User: The target is Mobile mystery protein B from Actinomycetota.

Target sequence: MHDADLGEEPPGATPLEDEELEGLKPAWIATRGDLNEAEFDNILAAQQAWDRRRLNMARLLDDKTIRDLHRDMFGEVWDWAGTYRRTEKNIGIDPIRISVAVHDLVEDAKYWFDTDDPLAFDNAAVKFHHKLVSVHPFPNGNGRHAREMTDLLLRAVSRPPFTWGGGANLGSDNAVRNTYIRALREADFGDYATLNEFVRS

Starting nanobody: QVQLVEYGGGSVQAGGYLRLSCVASGSVSSINREGWYRQAPGKERELVASITSSGGEFYADSVKGRFTISRDNAKNTVYLQMNSLKPEDTAVYYCAAAGFRGGFKEYWGQGTQVTVSS

Predicted starting complex, target first:
Amino acid sequence: MHDADLGEEPPGATPLEDEELEGLKPAWIATRGDLNEAEFDNILAAQQAWDRRRLNMARLLDDKTIRDLHRDMFGEVWDWAGTYRRTEKNIGIDPIRISVAVHDLVEDAKYWFDTDDPLAFDNAAVKFHHKLVSVHPFPNGNGRHAREMTDLLLRAVSRPPFTWGGGANLGSDNAVRNTYIRALREADFGDYATLNEFVRS
Amino acid sequence: QVQLVEYGGGSVQAGGYLRLSCVASGSVSSINREGWYRQAPGKERELVASITSSGGEFYADSVKGRFTISRDNAKNTVYLQMNSLKPEDTAVYYCAAAGFRGGFKEYWGQGTQVTVSS
Repeated sequence: MHDADLGEEPPGATPLEDEELEGLKPAWIATRGDLNEAEFDNILAAQQAWDRRRLNMARLLDDKTIRDLHRDMFGEVWDWAGTYRRTEKNIGIDPIRISVAVHDLVEDAKYWFDTDDPLAFDNAAVKFHHKLVSVHPFPNGNGRHAREMTDLLLRAVSRPPFTWGGGANLGSDNAVRNTYIRALREADFGDYATLNEFVRS
Repeated sequence: QVQLVEYGGGSVQAGGYLRLSCVASGSVSSINREGWYRQAPGKERELVASITSSGGEFYADSVKGRFTISRDNAKNTVYLQMNSLKPEDTAVYYCAAAGFRGGFKEYWGQGTQVTVSS
């Protein structure tokens, strides 16, 4: 249990352990709002840098690239950015299996994305997103990281990025976030219909 | 190779309660998530509640505050406690399980009928 030093977490948020909270880098962060602003700025800078790189599918579907993206998205804010978690969370797999699971995911994804059909590619991207979020590789930021990874994969084949529910803040309590969370829970049992609709809605 | 069997369905009056159980057997170590779907006649299945092996819970808006999902790991059993039942809860309830170990496999029970009369 953590006191709400950074304000109240939205429903369904993944709490950080005390040692993970100690990894906060900027000394000026005192509220949840301060944290959100710092992470937003870091993510924006990372998006701009990664858009310039124009990595292909083979480069993107790689364990190191997955870790490097997370490091760049969160590394100004968190000292654990880019490092797989060692803690149990209320969502995600056993930490000792994360490295193997990410490796297997990127290898499987190479087969899923071996298609010229735009709908099949979108469906593969949704499946990749869901499975990456389900592994939950990092202490936090997994949703934003998995969405960014997915949009980079779409860009690598010149497809428009997903809209993820029209650009709503999926990190705060609102109706669009609730739809996204429900869609992920349905996908846990192989039911991708809601998530497939959500990503371009 | 996981088998799921539901128990505890039946008929109750509105405002009543039931507890469903789902017993898993076979390769149960491969299960990471378990949940309950329901399907009323002529309607699509809907996810009612789910629970992860680490205890993370999810509930559909229509059942929040009335239904509770829980797990007994020693018995490989997941429960759905259904309180303040309404006629709209009438459906066949299906247990579902999924996991990352041994592939991304989904398993389904045969279902149990819940009928809530007004």

All structures and binding outcomes here are computed predictions, not laboratory measurements.

Numbering each chain sequentially, what does the nanobody mutation F104Q do?

Model: F104, in CDR3, rests against target K131. The predicted effect is positive, and this design becomes the baseline. Q104 only grazes K131, but binder S54 gains a hydrogen bond to target E88, and binder R101 no longer sits near the like-charged target R97. The benefit may therefore be indirect.

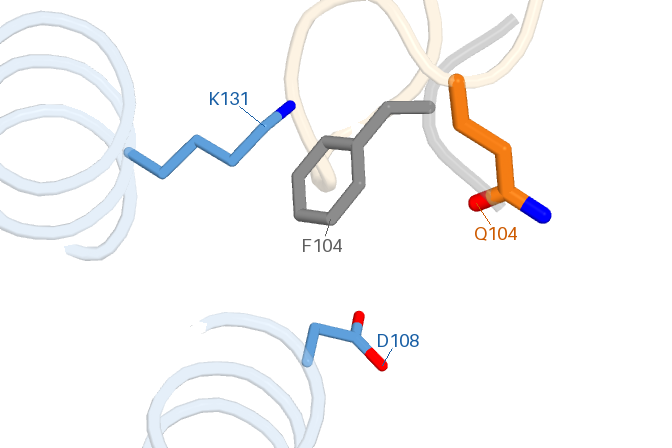
F104Q beside target D108 and K131, with the old side chain gray, the new one orange and target residues blue. Here and below, any dashes link polar atoms that lie close in one sampled model; the discussion ignores those that don't recur across predictions.

User: What about G56S in CDR2?

Model: G56 makes a backbone-to-backbone hydrogen bond with target N90. Serine gives a far poorer predicted binder, so glycine stays. No reliable pose emerges; perhaps the pairing needs glycine's small size or backbone freedom.

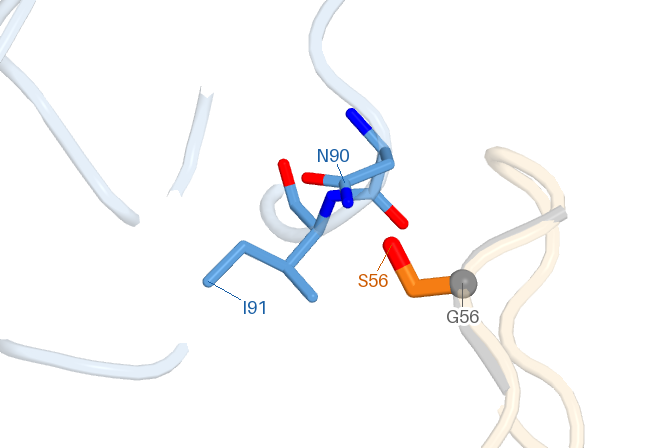
G56S overlaid on the earlier pose, near target N90 and I91.

User: And R33I with E106N?

Model: R33, in CDR1, forms a salt bridge with target D188 and touches F189, while CDR3's E106 lies against target F189 and G190. The pair is predicted to bind far worse and is dropped. Its placement is uncertain, and neither mutation can be blamed alone.

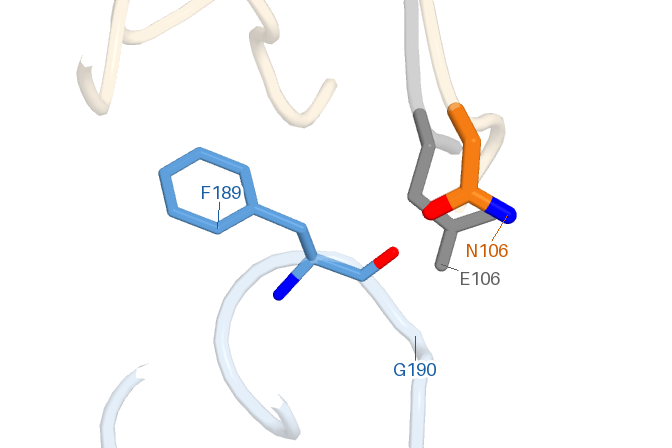
E106N superimposed on the earlier pose, with target F189 and G190.

User: How does F100I with E106N fare?

Model: In CDR3, F100 touches target I93, and E106 meets target F189 and G190. This design is expected to be a stronger binder, and both mutations are kept. I100 contacts target I93 and S134, and its backbone hydrogen-bonds to K131. N106 stays against target F189 and hydrogen-bonds to its backbone, a role that suits an amide. Either bond could contribute, and the result casts suspicion on R33I in the previous design.

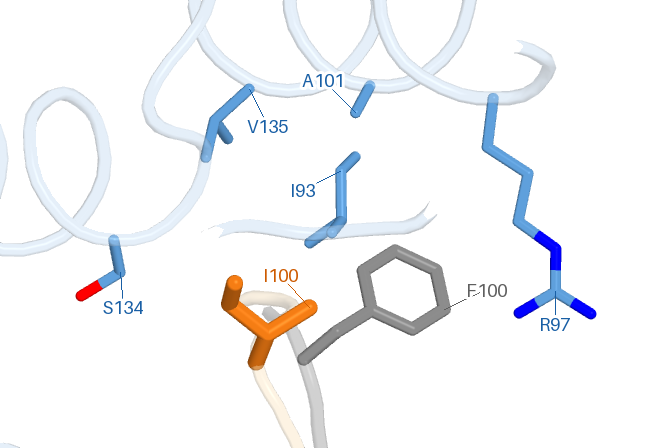
F100I among target I93, R97, A101, S134 and V135.

User: What happens with A98M?

Model: A98, in CDR3, sits against target F189. The predicted effect is strongly negative, leaving the baseline unchanged. There is no dependable pose, but methionine may be too long for the space beside that ring.

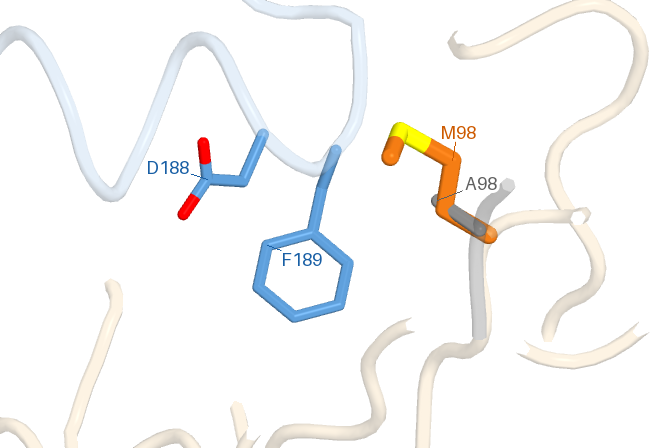
A98M next to target D188 and F189.

User: What does Q104F do?

Model: Q104 has no consistent target contact in this baseline. Restoring phenylalanine makes a much poorer predicted binder, so glutamine remains. F104 leans on target K131 again, while binder I100 loses its backbone hydrogen bond to that lysine. The ring plausibly disturbs how CDR3 settles there.

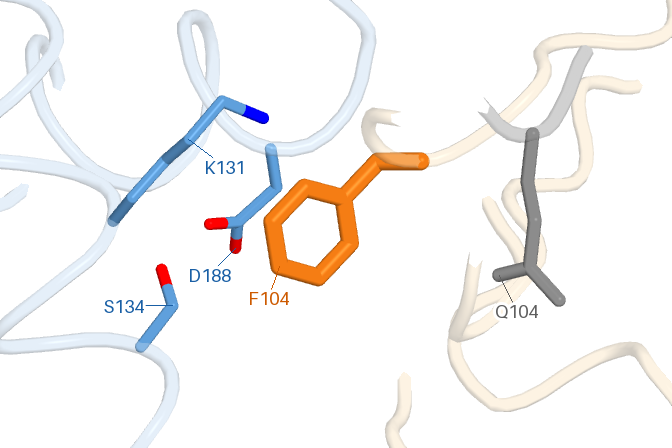
Q104F with the old binder laid onto the new pose, near target K131, S134 and D188.

User: How about S54L and F58M, both in CDR2?

Model: S54 hydrogen-bonds to target E88 and the K89 backbone, and touches N90. F58 covers target I181, R182 and R185 on a helix. The design is expected to be a far weaker binder and is set aside. It cannot be placed reliably. Losing either the hydroxyl or the broad aromatic face could be responsible.

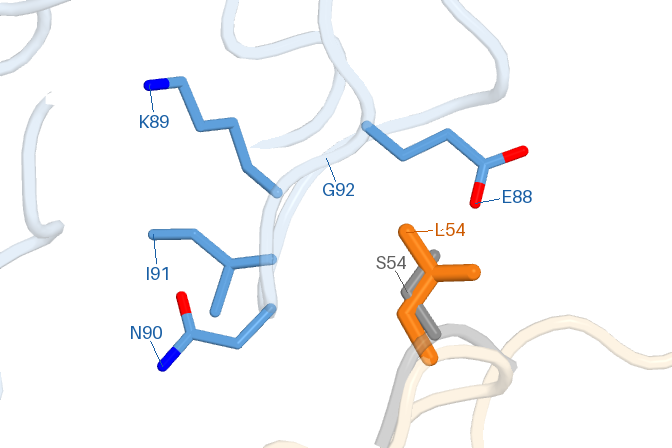
S54L beside target residues E88 through G92.

User: What comes of R33V with G99V?

Model: R33 touches target F189 and pairs with D188, but also lies near the positive target R185. G99, in CDR3, only brushes D188. Together the mutations are predicted to bind better, and both enter the baseline.

V33 still contacts target D188 and F189, and binder Q104 gains hydrogen bonds to target K131 and the D188 backbone. In exchange, binder I100 loses its contact with target I93 and its bond to K131, and binder R101 loses a salt bridge to target D104. Relief of repulsion near R185 may help offset the lost salt bridges, though neither valine is tested alone.

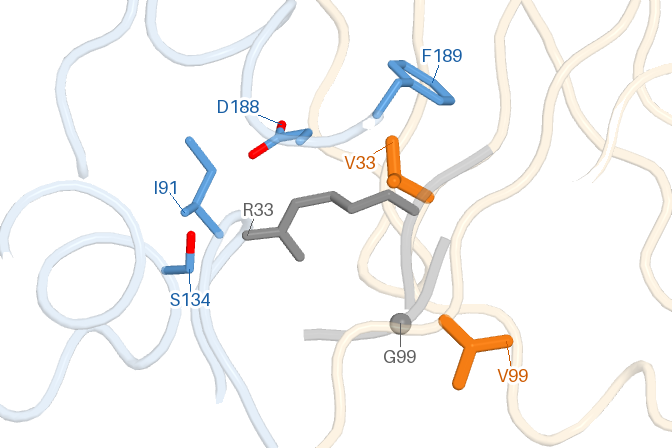
R33V and G99V with target I91, S134, D188 and F189.

User: And G56I combined with Q104F?

Model: G56 pairs with the target N90 backbone, and Q104 now bonds to target K131 and D188. This is a far poorer predicted binder, and neither mutation is kept. It has no trustworthy pose, but the result agrees with the earlier single mutations at both positions.

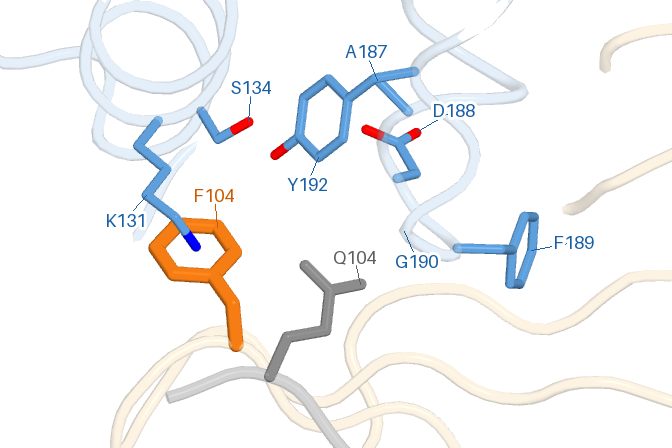
Q104F near target K131, S134, D188 and F189.

User: What about S54G with R101L?

Model: S54 bonds to the target K89 backbone and touches N90, while R101, in CDR3, has no stable partner. The predicted effect is positive, making this the baseline. G54 barely reaches the target loop, but L101 nestles against target I93, K131 and V135. Binder I100 regains its backbone bond to K131, and binder Q104 adds contact with target G190. Leucine probably suits this largely nonpolar patch better than a charged arginine, although S54G may contribute too.

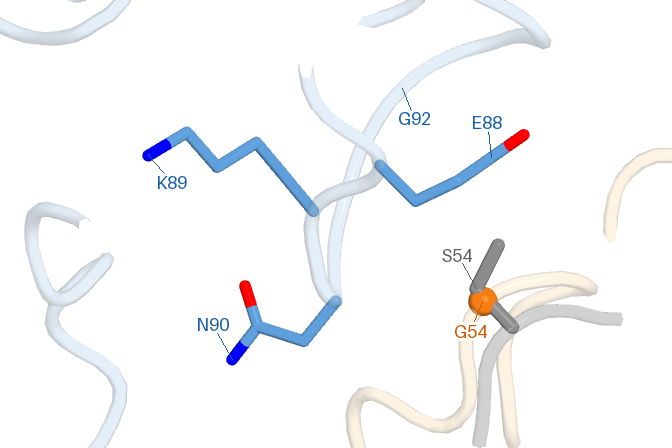
S54G alongside target E88, K89, N90 and G92.

User: How do G54A and L101F compare?

Model: G54 skims target K89 and N90, and L101 contacts target I93, K131 and V135. Predicted binding is about the same, so the baseline stands. A54 touches N90, F101 lies on target I93, S134 and V135, and binder I100 now rests against K131. The patch seems to accept either hydrophobic side chain, unless the two mutations offset each other.

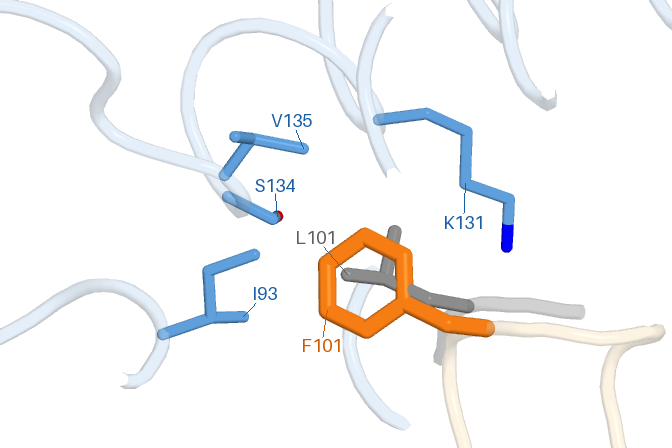
L101F among target I93, K131, S134 and V135.

User: What is the effect of G35T with A98V?

Model: G35, in CDR1, lies just within reach of target F189, and A98 contacts it directly. The design is predicted to bind much worse and is discarded. No pose is convincing; the branched side chains may crowd the space that F189 occupies.

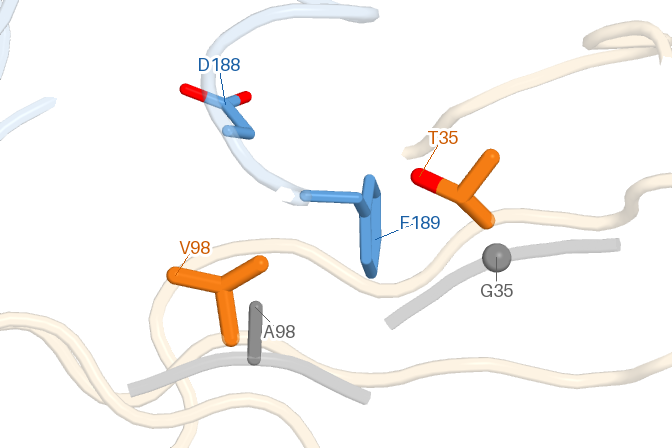
A98V and G35T near target D188 and F189.

User: And V33E with I100V?

Model: V33 meets target D188 and F189, while I100 touches D188 and bonds through its backbone to target K131. A far weaker binder is expected, so the baseline holds. With the pose uncertain, one possibility is that glutamate repels the negative D188. Shortening I100 could also cost packing.

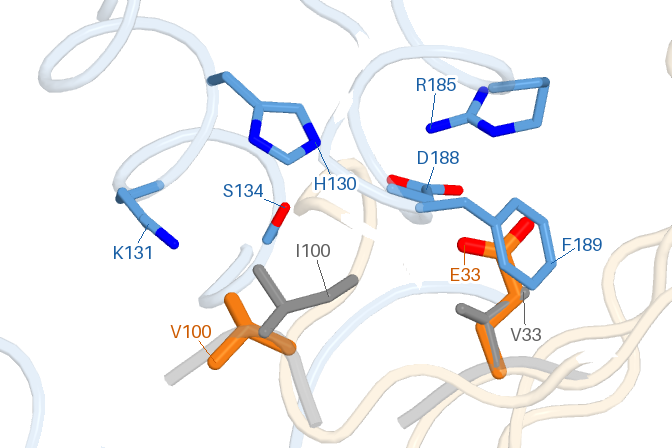
I100V and V33E overlaid on the earlier pose, near target K131, R185, D188 and F189.

User: What do G35L and A98I do together?

Model: G35 grazes target F189, and A98 lies against it. The predicted effect is strongly negative, and both small residues stay. The complex is too uncertain to give contacts, but extra bulk around F189 is again a likely cause, even with hydrophobic side chains.

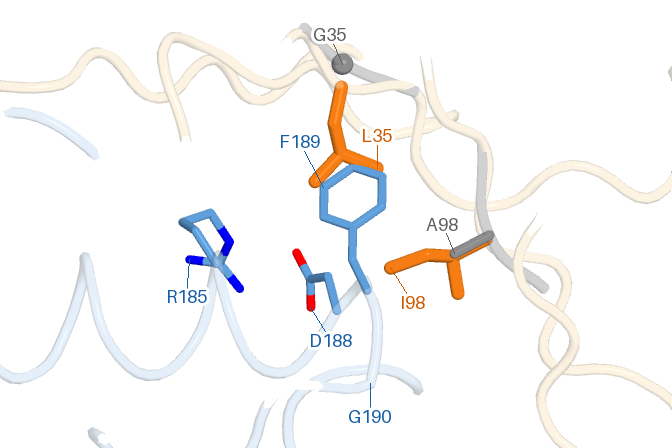
A98I and G35L placed on the earlier pose, with target R185, D188, F189 and G190.

User: What about G35Y alone?

Model: G35, lacking a side chain, makes only glancing contact with target F189. The tyrosine design is predicted to bind far worse and is not kept. It has no reliable pose, but this single mutation suggests that bulk at position 35 is enough to obstruct F189 or disturb the nanobody's fold.

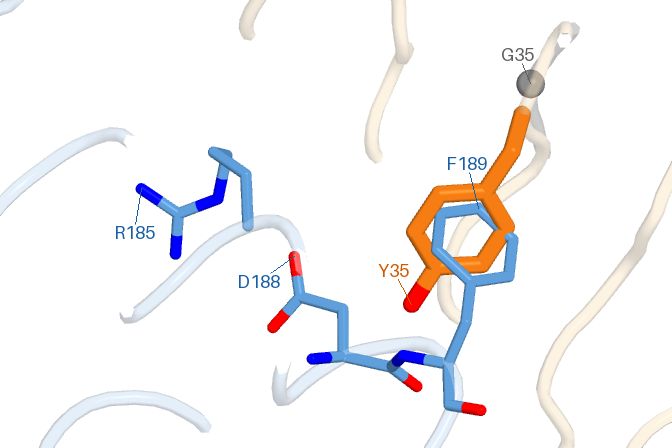
G35Y superimposed on the earlier pose, beside target R185, D188 and F189.

User: Which design is best overall, and what does this target want?

Model: The best carries R33V, S54G, G99V, F100I, R101L, F104Q and E106N. It is a far better predicted binder than the starting nanobody, with a confidently modelled interface.

Final sequence: QVQLVEYGGGSVQAGGYLRLSCVASGSVSSINVEGWYRQAPGKERELVASITSGGGEFYADSVKGRFTISRDNAKNTVYLQMNSLKPEDTAVYYCAAAVILGGQKNYWGQGTQVTVSS

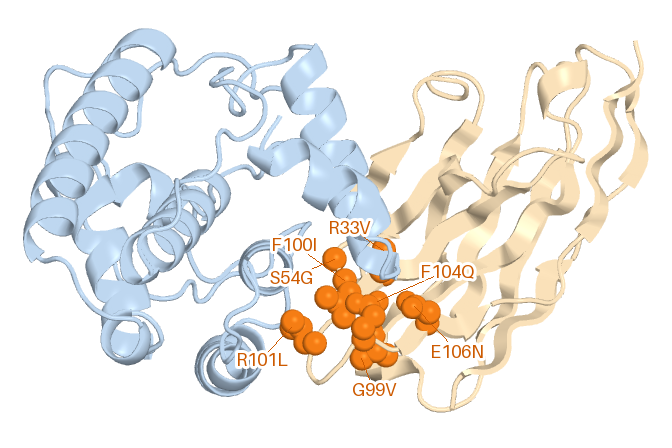
The final complex, with the target pale blue, the binder pale orange and side chains that differ from the start as orange spheres.

The predictions favor a snug pocket for target F189, lined by binder V33, Y37, L47, S50, A96, A98 and N106, with glycine at 35 and alanine at 98 apparently leaving room for the ring. In CDR2, they favor keeping T52 and G56 hydrogen-bonded to the target N90 backbone, and the aromatic F58 over target I181, R182 and R185.

In CDR3, the favored pattern is a hydrophobic residue at 101 against target I93 and V135, I100 with its backbone bonded to target K131, and neutral amides at 104 and 106 bonding to the target backbone at D188 and F189. Of these CDR3 choices, only glutamine at 104 is tested in isolation.

The predictions argue against enlarging binder positions 35, 56 or 98, against phenylalanine at 104 and, more tentatively, against a negative charge at 33 beside target D188.